The target was a DUF2017 family protein from Verrucomicrobiaceae.

Target sequence: MMVGPTLKGGLRIDAEDFQDWIILRYILADAEPAGLAQRLAGTAGAEAEDWEELVMPDLRETFEGQVGEVGRAIELAAKASAGGPGQVFIEKEDAEAWFGALNQARLALHSRYDFSEDEPDMSGMSNARRAAFFRYQFYTEIQILLLKRVLR

Starting minibinder sequence: MTEEEEYQKRYRNVLLAPVANVSDDIDNAAILHVLLKRIGKKLDASVYDETIDELLSLIKDLDEDIKEYFIKAMLKIKKA

A model of the two together, with the target as the first chain:
Amino acid sequence: MMVGPTLKGGLRIDAEDFQDWIILRYILADAEPAGLAQRLAGTAGAEAEDWEELVMPDLRETFEGQVGEVGRAIELAAKASAGGPGQVFIEKEDAEAWFGALNQARLALHSRYDFSEDEPDMSGMSNARRAAFFRYQFYTEIQILLLKRVLR
Amino acid sequence: MTEEEEYQKRYRNVLLAPVANVSDDIDNAAILHVLLKRIGKKLDASVYDETIDELLSLIKDLDEDIKEYFIKAMLKIKKA
């Protein structure tokens, strides 16, 4: 699977096979829109009650919307490719939704598996944890490309 | 302190809370942008300016592409 810039100032994700489409769909499966908003409340300390009152409804709606937009794009492209080689386009106007959805998926994996910010020791990992770490790195790579190439 | 001034402090504090506790530069970029769009518009101009000054201090050591992204968001919201 390859990711690169487009001539329109967006990104293109090139899926080569059925496994690439499974990885792309994991963005939706990993993301926990309501859970992220709640976990951020846990970091709010003394502000947790104000977070619930003033922030949670707007954040939850925004996070759910981001995942919804990304999900529609992935499923449309996967259907058009019939599970074979195909492309997902991240247009400039969609970049914020992708950036947010990838962030949600990445943070959900971090919360679930407690990855270190540096490269963890791969030896002794379960297959599920190793696969999740690969997706975590993949989401991070796309977010960096969005910042450097599209959201600038 | 008036009731309105108390709400302004509450909005400011909830906007700043995640930045102080979220460690990853990319996390800050995604989360703060959403908070600025949703909560920043609720701040009076003087409280917004003070809050932005504090945010700029908190992110000063972040990657330049991430800082640029925040600055663009801050300016866009101030105009709105």
């Amino acid at each position: 699977m390859m990711v690169g810039p487009t001539l329109k100032g967006g990104l293109r994700i090139d899926a080569e096979d059925f496994q690439d489409w499974i990885i792309l769909r994991y963005i939706l499966a990993d993301a926990e829109p309501a859970g992220l908003a709640q976990r951020l409340a846990g970091t709010a300390g003394a502000e947790a009650e104000d977070w619930e009152e003033l922030v949670m409804p707007d954040l939850r709606e925004t996070f759910e919307g981001q995942v919804g937009e990304v999900g529609r794009a992935i499923e449309l492209a996967a259907k058009a490719s019939a599970g074979g080689p195909g492309q997902v386009f991240i247009e400039k106007e969609d970049a914020e939704a992708w950036f947010g959805a990838l962030n949600q998926a990445r943070l959900a994996l971090h919360s679930r598996y407690d990855f270190s910010e540096d490269e963890p020791d791969m030896s002794g990992m379960s297959n599920a944890r190793r696969a999740a770490f690969f997706r975590y790195q993949f989401y991070t790579e796309i977010q960096i490309l969005l910042l450097k190439r599209v959201l600038r | 302190m008036t009731e309105e001034e108390e709400y302004q402090k509450r909005y400011r504090n909830v906007l700043l809370a995640p930045v102080a506790n979220v460690s990853d530069d990319i996390d800050n970029a995604a989360i703060l942008h959403v908070l600025l769009k949703r909560i920043g518009k609720k701040l009076d101009a003087s409280v917004y300016d003070e809050t932005i000054d504090e945010l700029l201090s908190l992110i000063k050591d972040l990657d330049e592409d991430i800082k640029e992204y925040f600055i663009k968001a801050m300016l866009k919201i101030k105009k709105a």

All structures and outcomes described here were computed, and none was measured in an experiment.

The first step combined p.Ala29Leu and p.Val34Arg, and the predicted effect was strongly negative. In the binder's second helix, Ala29 had rested against target Phe99, and Val34 against target Leu59, Thr62 and Phe63. The variant could not be placed reliably on the target. A long, charged arginine may have suited that largely nonpolar patch poorly, or leucine may have crowded Phe99, but the two effects could not be separated. The starting design remained the running best.

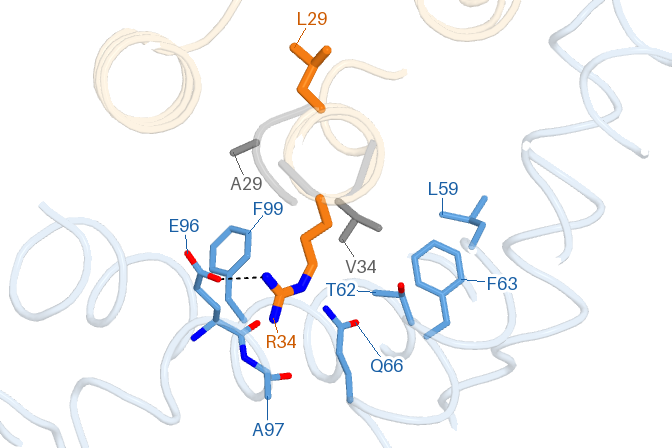
The mutations p.Val34Arg and p.Ala29Leu near target Leu59, Thr62, Phe63 and Phe99, with old side chains in gray, new ones in orange and target residues in blue. Dashes in these pictures mark polar contacts in a single prediction; only those that persist from model to model count as bonds in the text.

Step 2 introduced p.Glu68Arg and p.Lys72Met in the fourth helix, which together were predicted to improve binding. Glu68 had only grazed target Arg152, whereas Arg68 packed against it and hydrogen-bonded to the backbone of target Leu147. Met72 gave up the lysine's hydrogen bond to the Arg152 backbone but lay against both Leu151 and Arg152. A far-reaching donor and a flexible nonpolar side chain plausibly suited this end of the target, although neither could be credited alone. Both mutations were carried forward.

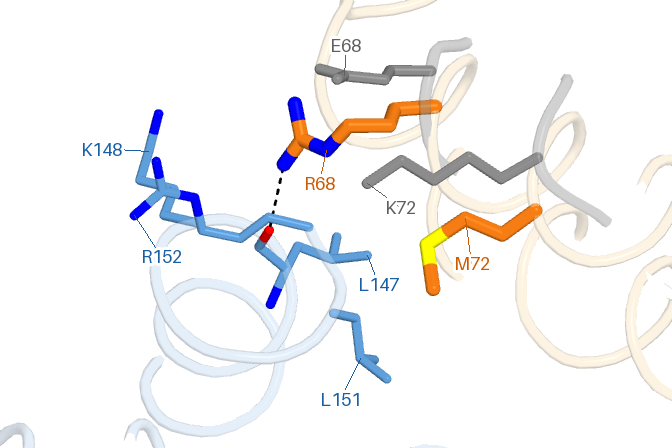
The mutations p.Lys72Met and p.Glu68Arg beside target Leu147, Lys148, Leu151 and Arg152.

In step 3, p.Arg38Trp brought a large predicted loss. Arg38, in the binder's second helix, had packed against target Asp58 and formed salt bridges with both Asp58 and Glu61. With tryptophan there, no dependable model of the complex emerged. A bulky, neutral ring presumably could not replace a positive charge beside these acids, and the arginine was kept.

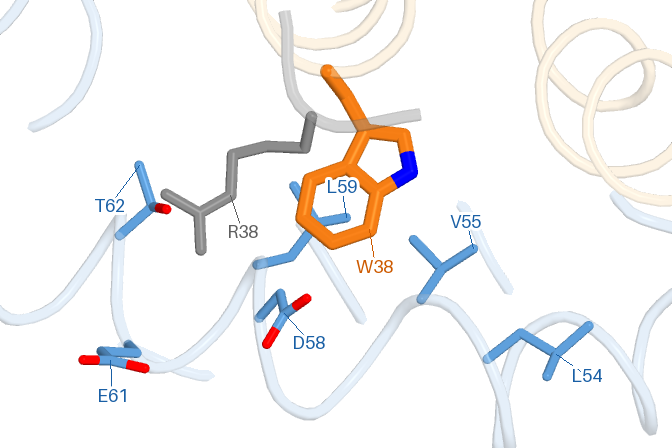
The mutation p.Arg38Trp with target Asp58, Glu61 and Thr62.

Step 4, p.Arg68Leu, was predicted to impair binding. Leucine could not donate the arginine's hydrogen bond to the backbone of target Leu147, and it only brushed target Arg152. Binder Met72 also lost its packing against Leu151 and Arg152, which suggested that Arg68 helped hold this part of the fourth helix against the target. The running best was unchanged.

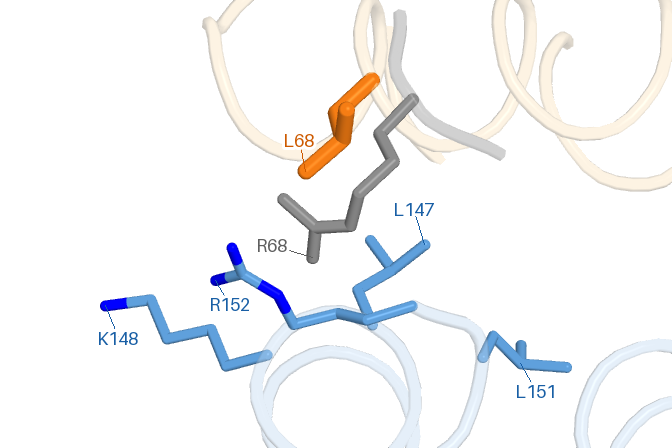
The mutation p.Arg68Leu beside target Leu147, Leu151 and Arg152.

Step 5 paired p.Ile26Pro with p.Tyr69Phe, and the predicted effect was negative. Binder Ile26 had packed against target Phe99 and Gln143, while proline made only glancing contact with Phe99 and Asn103. Phe69 retained the tyrosine's packing against target Phe99, Leu147 and Leu151 but no longer reached Glu96. Elsewhere, binder Asp27 and Ile31 gained contacts, while Val14 left target Trp51 and Asp24 lost its salt bridge to target Arg106. Reduced packing at either mutated site could have been responsible, and neither mutation was kept.

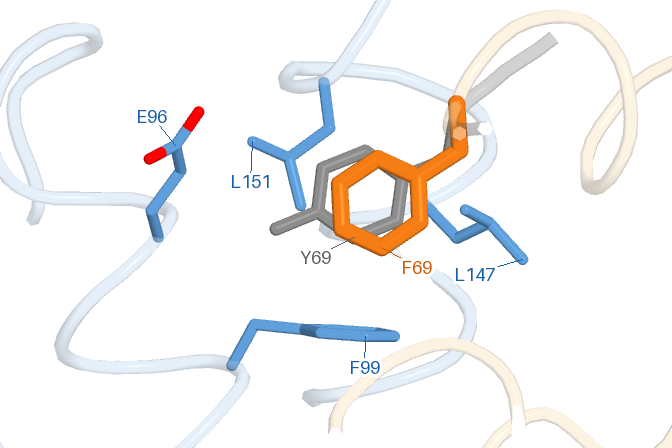
The mutation p.Tyr69Phe among target Glu96, Phe99, Leu147 and Leu151.

With p.Ile39Leu, step 6 produced a predicted loss. Ile39, in the second helix, had sat against target Val55, but leucine scarcely reached Val55 or Leu54. The adjacent binder Arg38 also lost its salt bridge to target Glu61. Since the two side chains differ in branching rather than size, shape appeared to matter here, and isoleucine stayed.

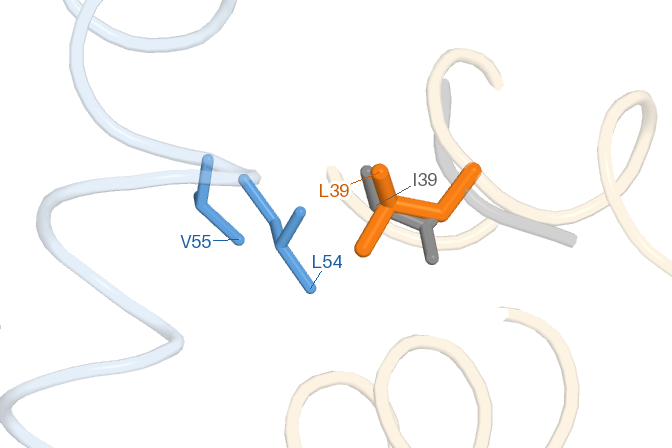
The mutation p.Ile39Leu near target Leu54 and Val55.

The mutation in step 7, p.Arg38Tyr, was predicted to impair binding. Tyrosine packed against target Thr62 and hydrogen-bonded to it, but the salt bridges to Asp58 and Glu61 were gone. So were the contacts of binder Arg10, Lys37 and Arg68 with target Leu54, Glu96 and the Leu147 backbone, respectively. A neutral hydrogen bond seemed a poor substitute for charge pairing, and the mutation was dropped.

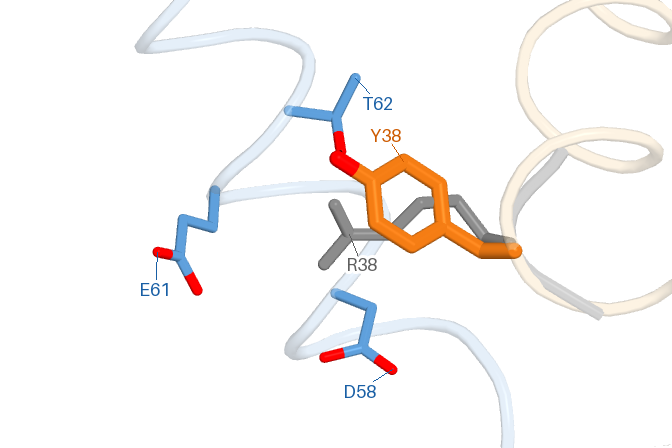
The mutation p.Arg38Tyr beside target Asp58, Glu61 and Thr62.

Step 8 made p.Arg10Tyr and p.Lys37Phe together, at a large predicted loss. Arg10, in the first helix, had formed salt bridges with target Asp50 and Glu53 and packed against Asp50 and Leu54. Binder Lys37 had paired with target Glu96. The variant's position on the target was uncertain. Both mutations replaced a positive charge with an aromatic ring next to acidic residues, but their separate contributions were unknown, and both were discarded.

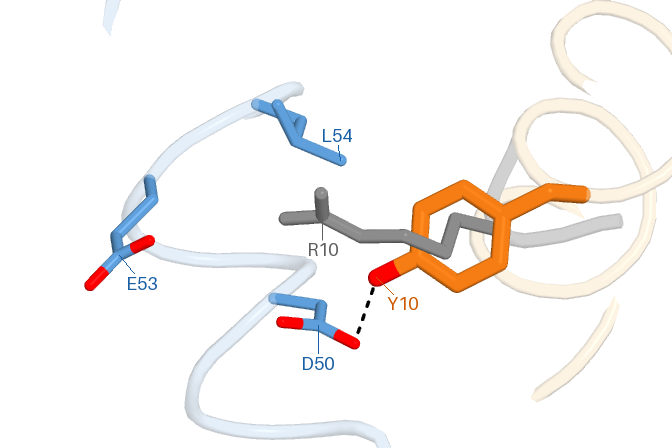
The mutation p.Arg10Tyr with target Asp50, Glu53 and Leu54.

In step 9, p.Tyr69Gln was predicted to impair binding severely. The tyrosine, in the fourth helix, had lain against target Glu96, Phe99, Leu147 and Leu151, and the glutamine variant gave no trustworthy bound arrangement. This mostly hydrophobic surface probably needed a broad ring, which phenylalanine had still supplied in step 5 and a slender polar side chain could not. Tyr69 was retained.

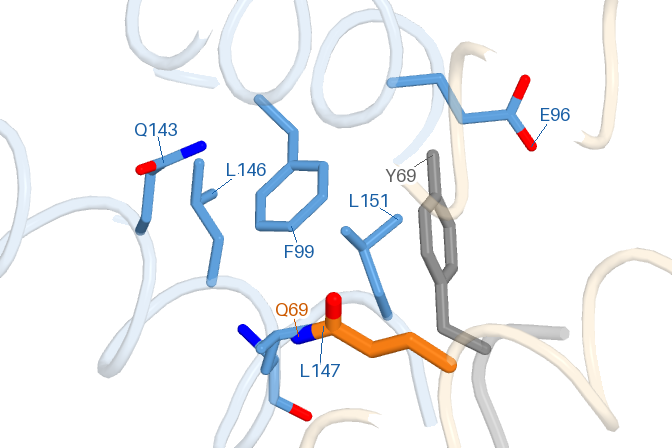
The mutation p.Tyr69Gln, laid onto the earlier design's pose, near target Glu96, Phe99, Leu147 and Leu151.

Step 10, p.Ile31Glu, yielded a predicted gain. Ile31, in the second helix, had simply packed against Leu40 in a target loop. Glutamate preserved that contact, added packing against target Phe63 and hydrogen-bonded to the Leu40 backbone. Binder Ile26 also reached target Leu147, Leu35 met target Val55, and Asp27 formed a backbone hydrogen bond with target Asn103, although Asp24 lost its salt bridge to target Arg106. Glutamate may have succeeded because its carbon chain could pack while its carboxylate accepted a hydrogen bond from the loop. This variant became the running best.

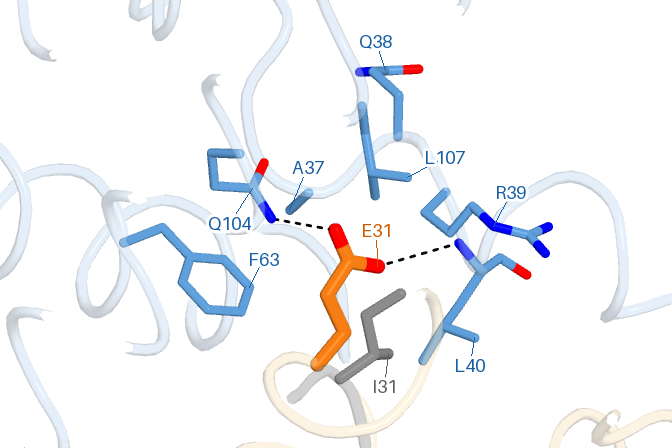
The mutation p.Ile31Glu among target Arg39, Leu40, Phe63 and Gln104.

For p.Lys76His in step 11, the predicted effect was essentially neutral. Lys76, in the fourth helix, had formed a salt bridge with target Glu96, whereas histidine made no lasting contact with the target. That charge pair therefore seemed to contribute little. The running best kept its lysine.

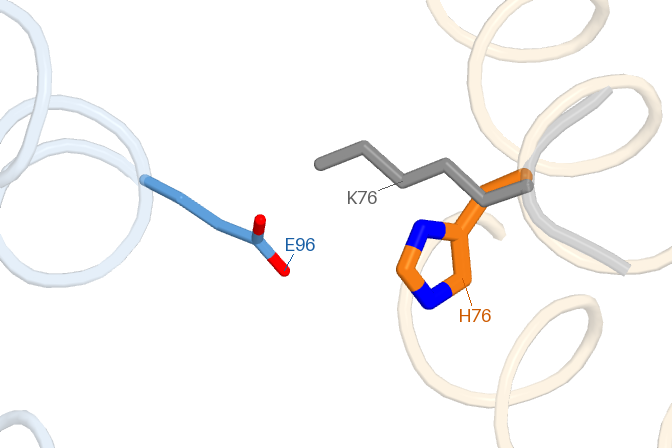
The mutation p.Lys76His near target Glu96.

Step 12 tested p.Ile26Met, and the predicted effect was strongly negative. At the start of the second helix, Ile26 had nestled among target Phe99, Gln143, Ile144 and Leu147. The methionine variant could not be docked with any certainty. Although methionine is also hydrophobic, it is longer and more flexible, so the site may have depended on isoleucine's compact, branched shape. The mutation was set aside.

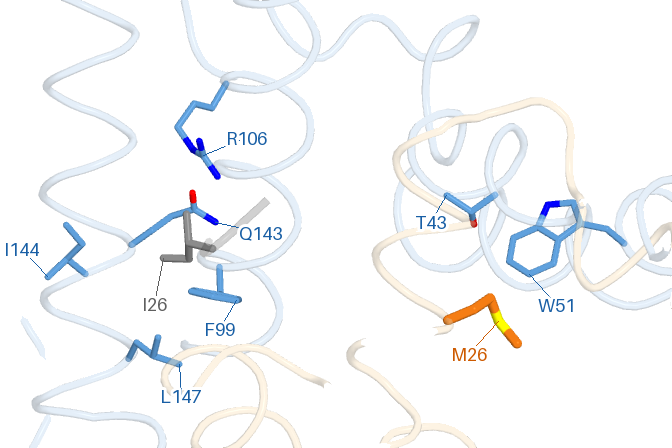
The mutation p.Ile26Met, laid onto the earlier design's pose, with target Phe99, Gln143, Ile144 and Leu147.

A large predicted loss followed p.Val14Ala in step 13. Val14, in the first helix, had packed against target Asp50, Trp51 and Val55, and the alanine variant had no well-defined placement on the target. Removing valine's methyl groups probably left this surface poorly filled, even though alanine favors helices. Valine remained in the running best.

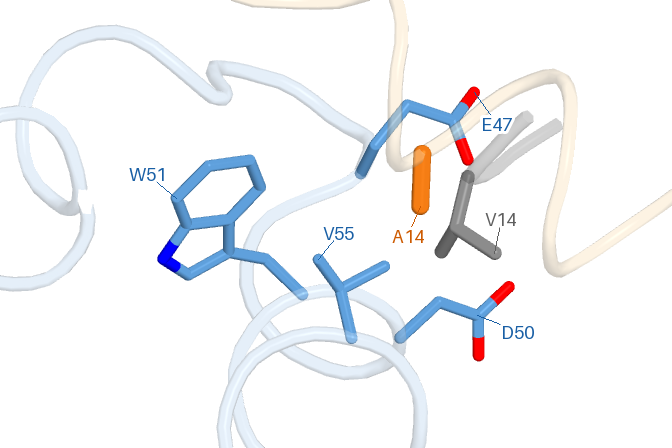
The mutation p.Val14Ala beside target Asp50, Trp51 and Val55.

Step 14 combined p.Ala17Val and p.Arg38His, which were predicted to impair binding greatly. Binder Ala17 had only skimmed target Thr43, Ala44 and Glu47, while Arg38 had paired with target Asp58 and Glu61 and hydrogen-bonded to Thr62. No reliable complex was obtained. A short, mostly uncharged histidine would be expected to lose the salt bridges, in line with the earlier substitutions at position 38, but crowding by Val17 could also have contributed. Neither mutation was adopted.

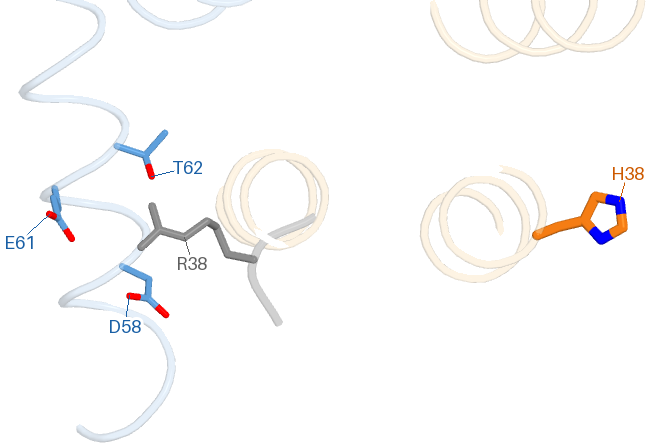
The mutation p.Arg38His, laid onto the earlier design's pose, near target Asp58, Glu61 and Thr62.

In step 15, p.Tyr11Trp and p.Glu31Arg together gave a large predicted loss. Tyr11, in the first helix, had packed against target Leu54, and Glu31 had engaged target Phe63 and both the side chain and backbone of Leu40. How the variant would sit on the target was unresolved. Arginine could not accept glutamate's hydrogen bond and would bring a like charge near target Arg39, though the larger ring at position 11 was another possible cause. The running best stood.

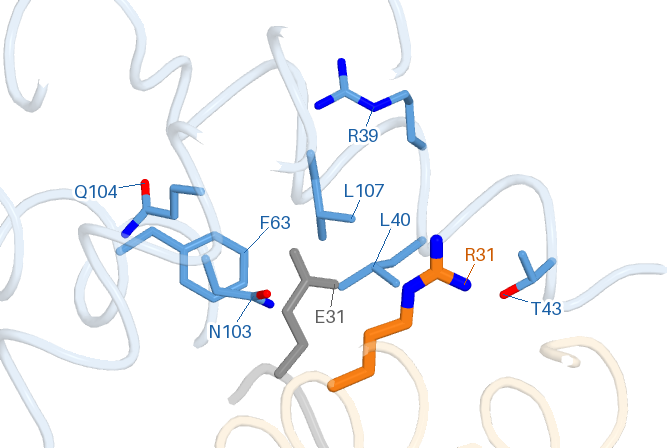
The mutation p.Glu31Arg among target Arg39, Leu40, Phe63 and Gln104.

Step 16, p.Lys37Leu, was predicted to improve binding. The second-helix lysine had formed a salt bridge with target Glu96, whereas leucine had no persistent target contact. Binder Tyr69 regained its packing against Glu96, but the contacts did not clearly explain the result. The salt bridge appeared dispensable, suggesting that its removal alone had not caused the loss in step 8. Leu37 was carried into the new running best.

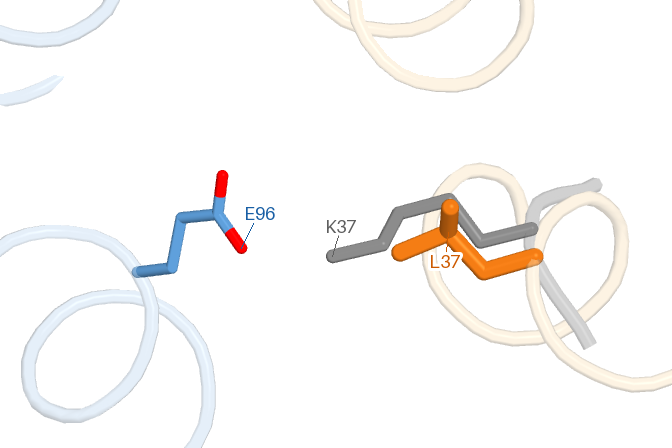
The mutation p.Lys37Leu near target Glu96.

In step 17, p.Ala30Gly had a strongly negative predicted effect. Ala30 had packed against target Phe99 and Asn103, while glycine hardly met Phe99. New contacts of binder Val14, Glu31 and His33 with target Trp51, Arg39 and Glu96, respectively, did not compensate. The alanine methyl group probably filled a close-fitting space, and glycine may also have loosened the second helix. Alanine was kept.

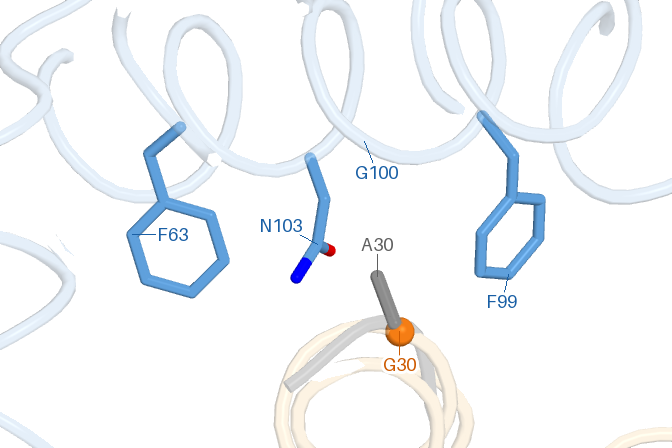
The mutation p.Ala30Gly beside target Phe99 and Asn103.

Step 18 joined p.Glu31Val with p.Arg38Lys, and the result was a large predicted loss. Binder Glu31 had hydrogen-bonded to target Gln104 and the backbone of Arg39 and Leu40, and had packed against Arg39, Leu40 and Phe63. Valine kept only the Leu40 packing. Lys38 still touched target Asp58 and hydrogen-bonded to Thr62 but, despite its charge, lacked the arginine's salt bridges and its hydrogen bond to the Asp58 backbone. Binder Ile26, Asp27 and Leu35 also lost the contacts gained in step 10. Either weakened polar network could have accounted for the outcome, and both mutations were rejected.

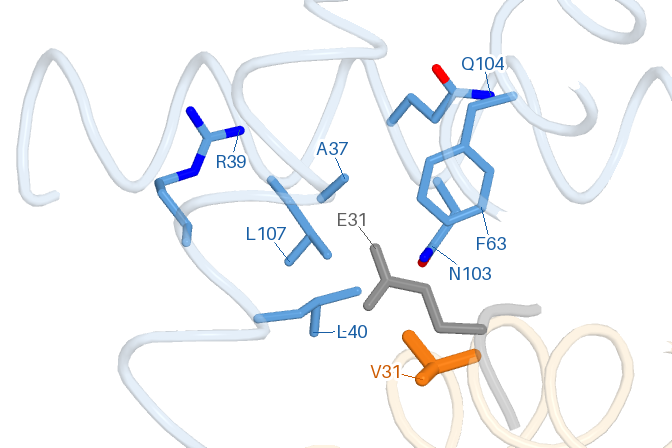
The mutation p.Glu31Val with target Arg39, Leu40, Phe63 and Gln104.

The best design overall was that of step 16, carrying p.Ile31Glu, p.Lys37Leu, p.Glu68Arg and p.Lys72Met. It showed a large predicted gain over the starting design, and its interface was modelled with confidence.

Final sequence: MTEEEEYQKRYRNVLLAPVANVSDDIDNAAELHVLLLRIGKKLDASVYDETIDELLSLIKDLDEDIKRYFIMAMLKIKKA

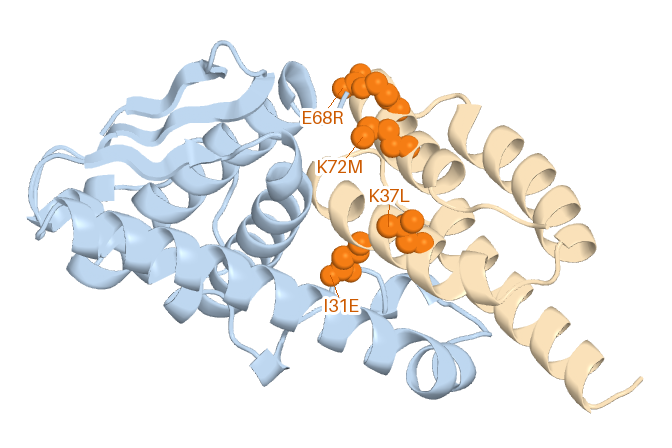
The final complex, with the target in pale blue, the binder in pale orange and the side chains that differ from the start as orange spheres.

The predictions favored closely fitted nonpolar side chains on the target's hydrophobic surfaces. In the binder, these were valine at position 14 and isoleucine at 39 against target Val55, isoleucine at 26 and alanine at 30 against target Phe99, and an aromatic ring at 69 across target Phe99, Leu147 and Leu151. Around this packing, they favored glutamate at 31 to accept hydrogen bonds from the target's Arg39–Leu40 loop, arginine at 38 to pair with target Asp58 and Glu61, and arginine at 68 to reach the backbone near the target's C-terminus. Binder Arg10, Val34 and Met72 also belonged to the favored interface, although they were changed only alongside other residues.

The predictions argued against shrinking binder positions 14 and 30, changing the side-chain shape at 26 and 39 even conservatively, placing an aromatic ring at 38, or putting leucine at 68 or glutamine at 69. Not every charge pair was worth preserving: either lysine facing target Glu96 could be replaced without a predicted loss, and leucine was preferred at binder position 37.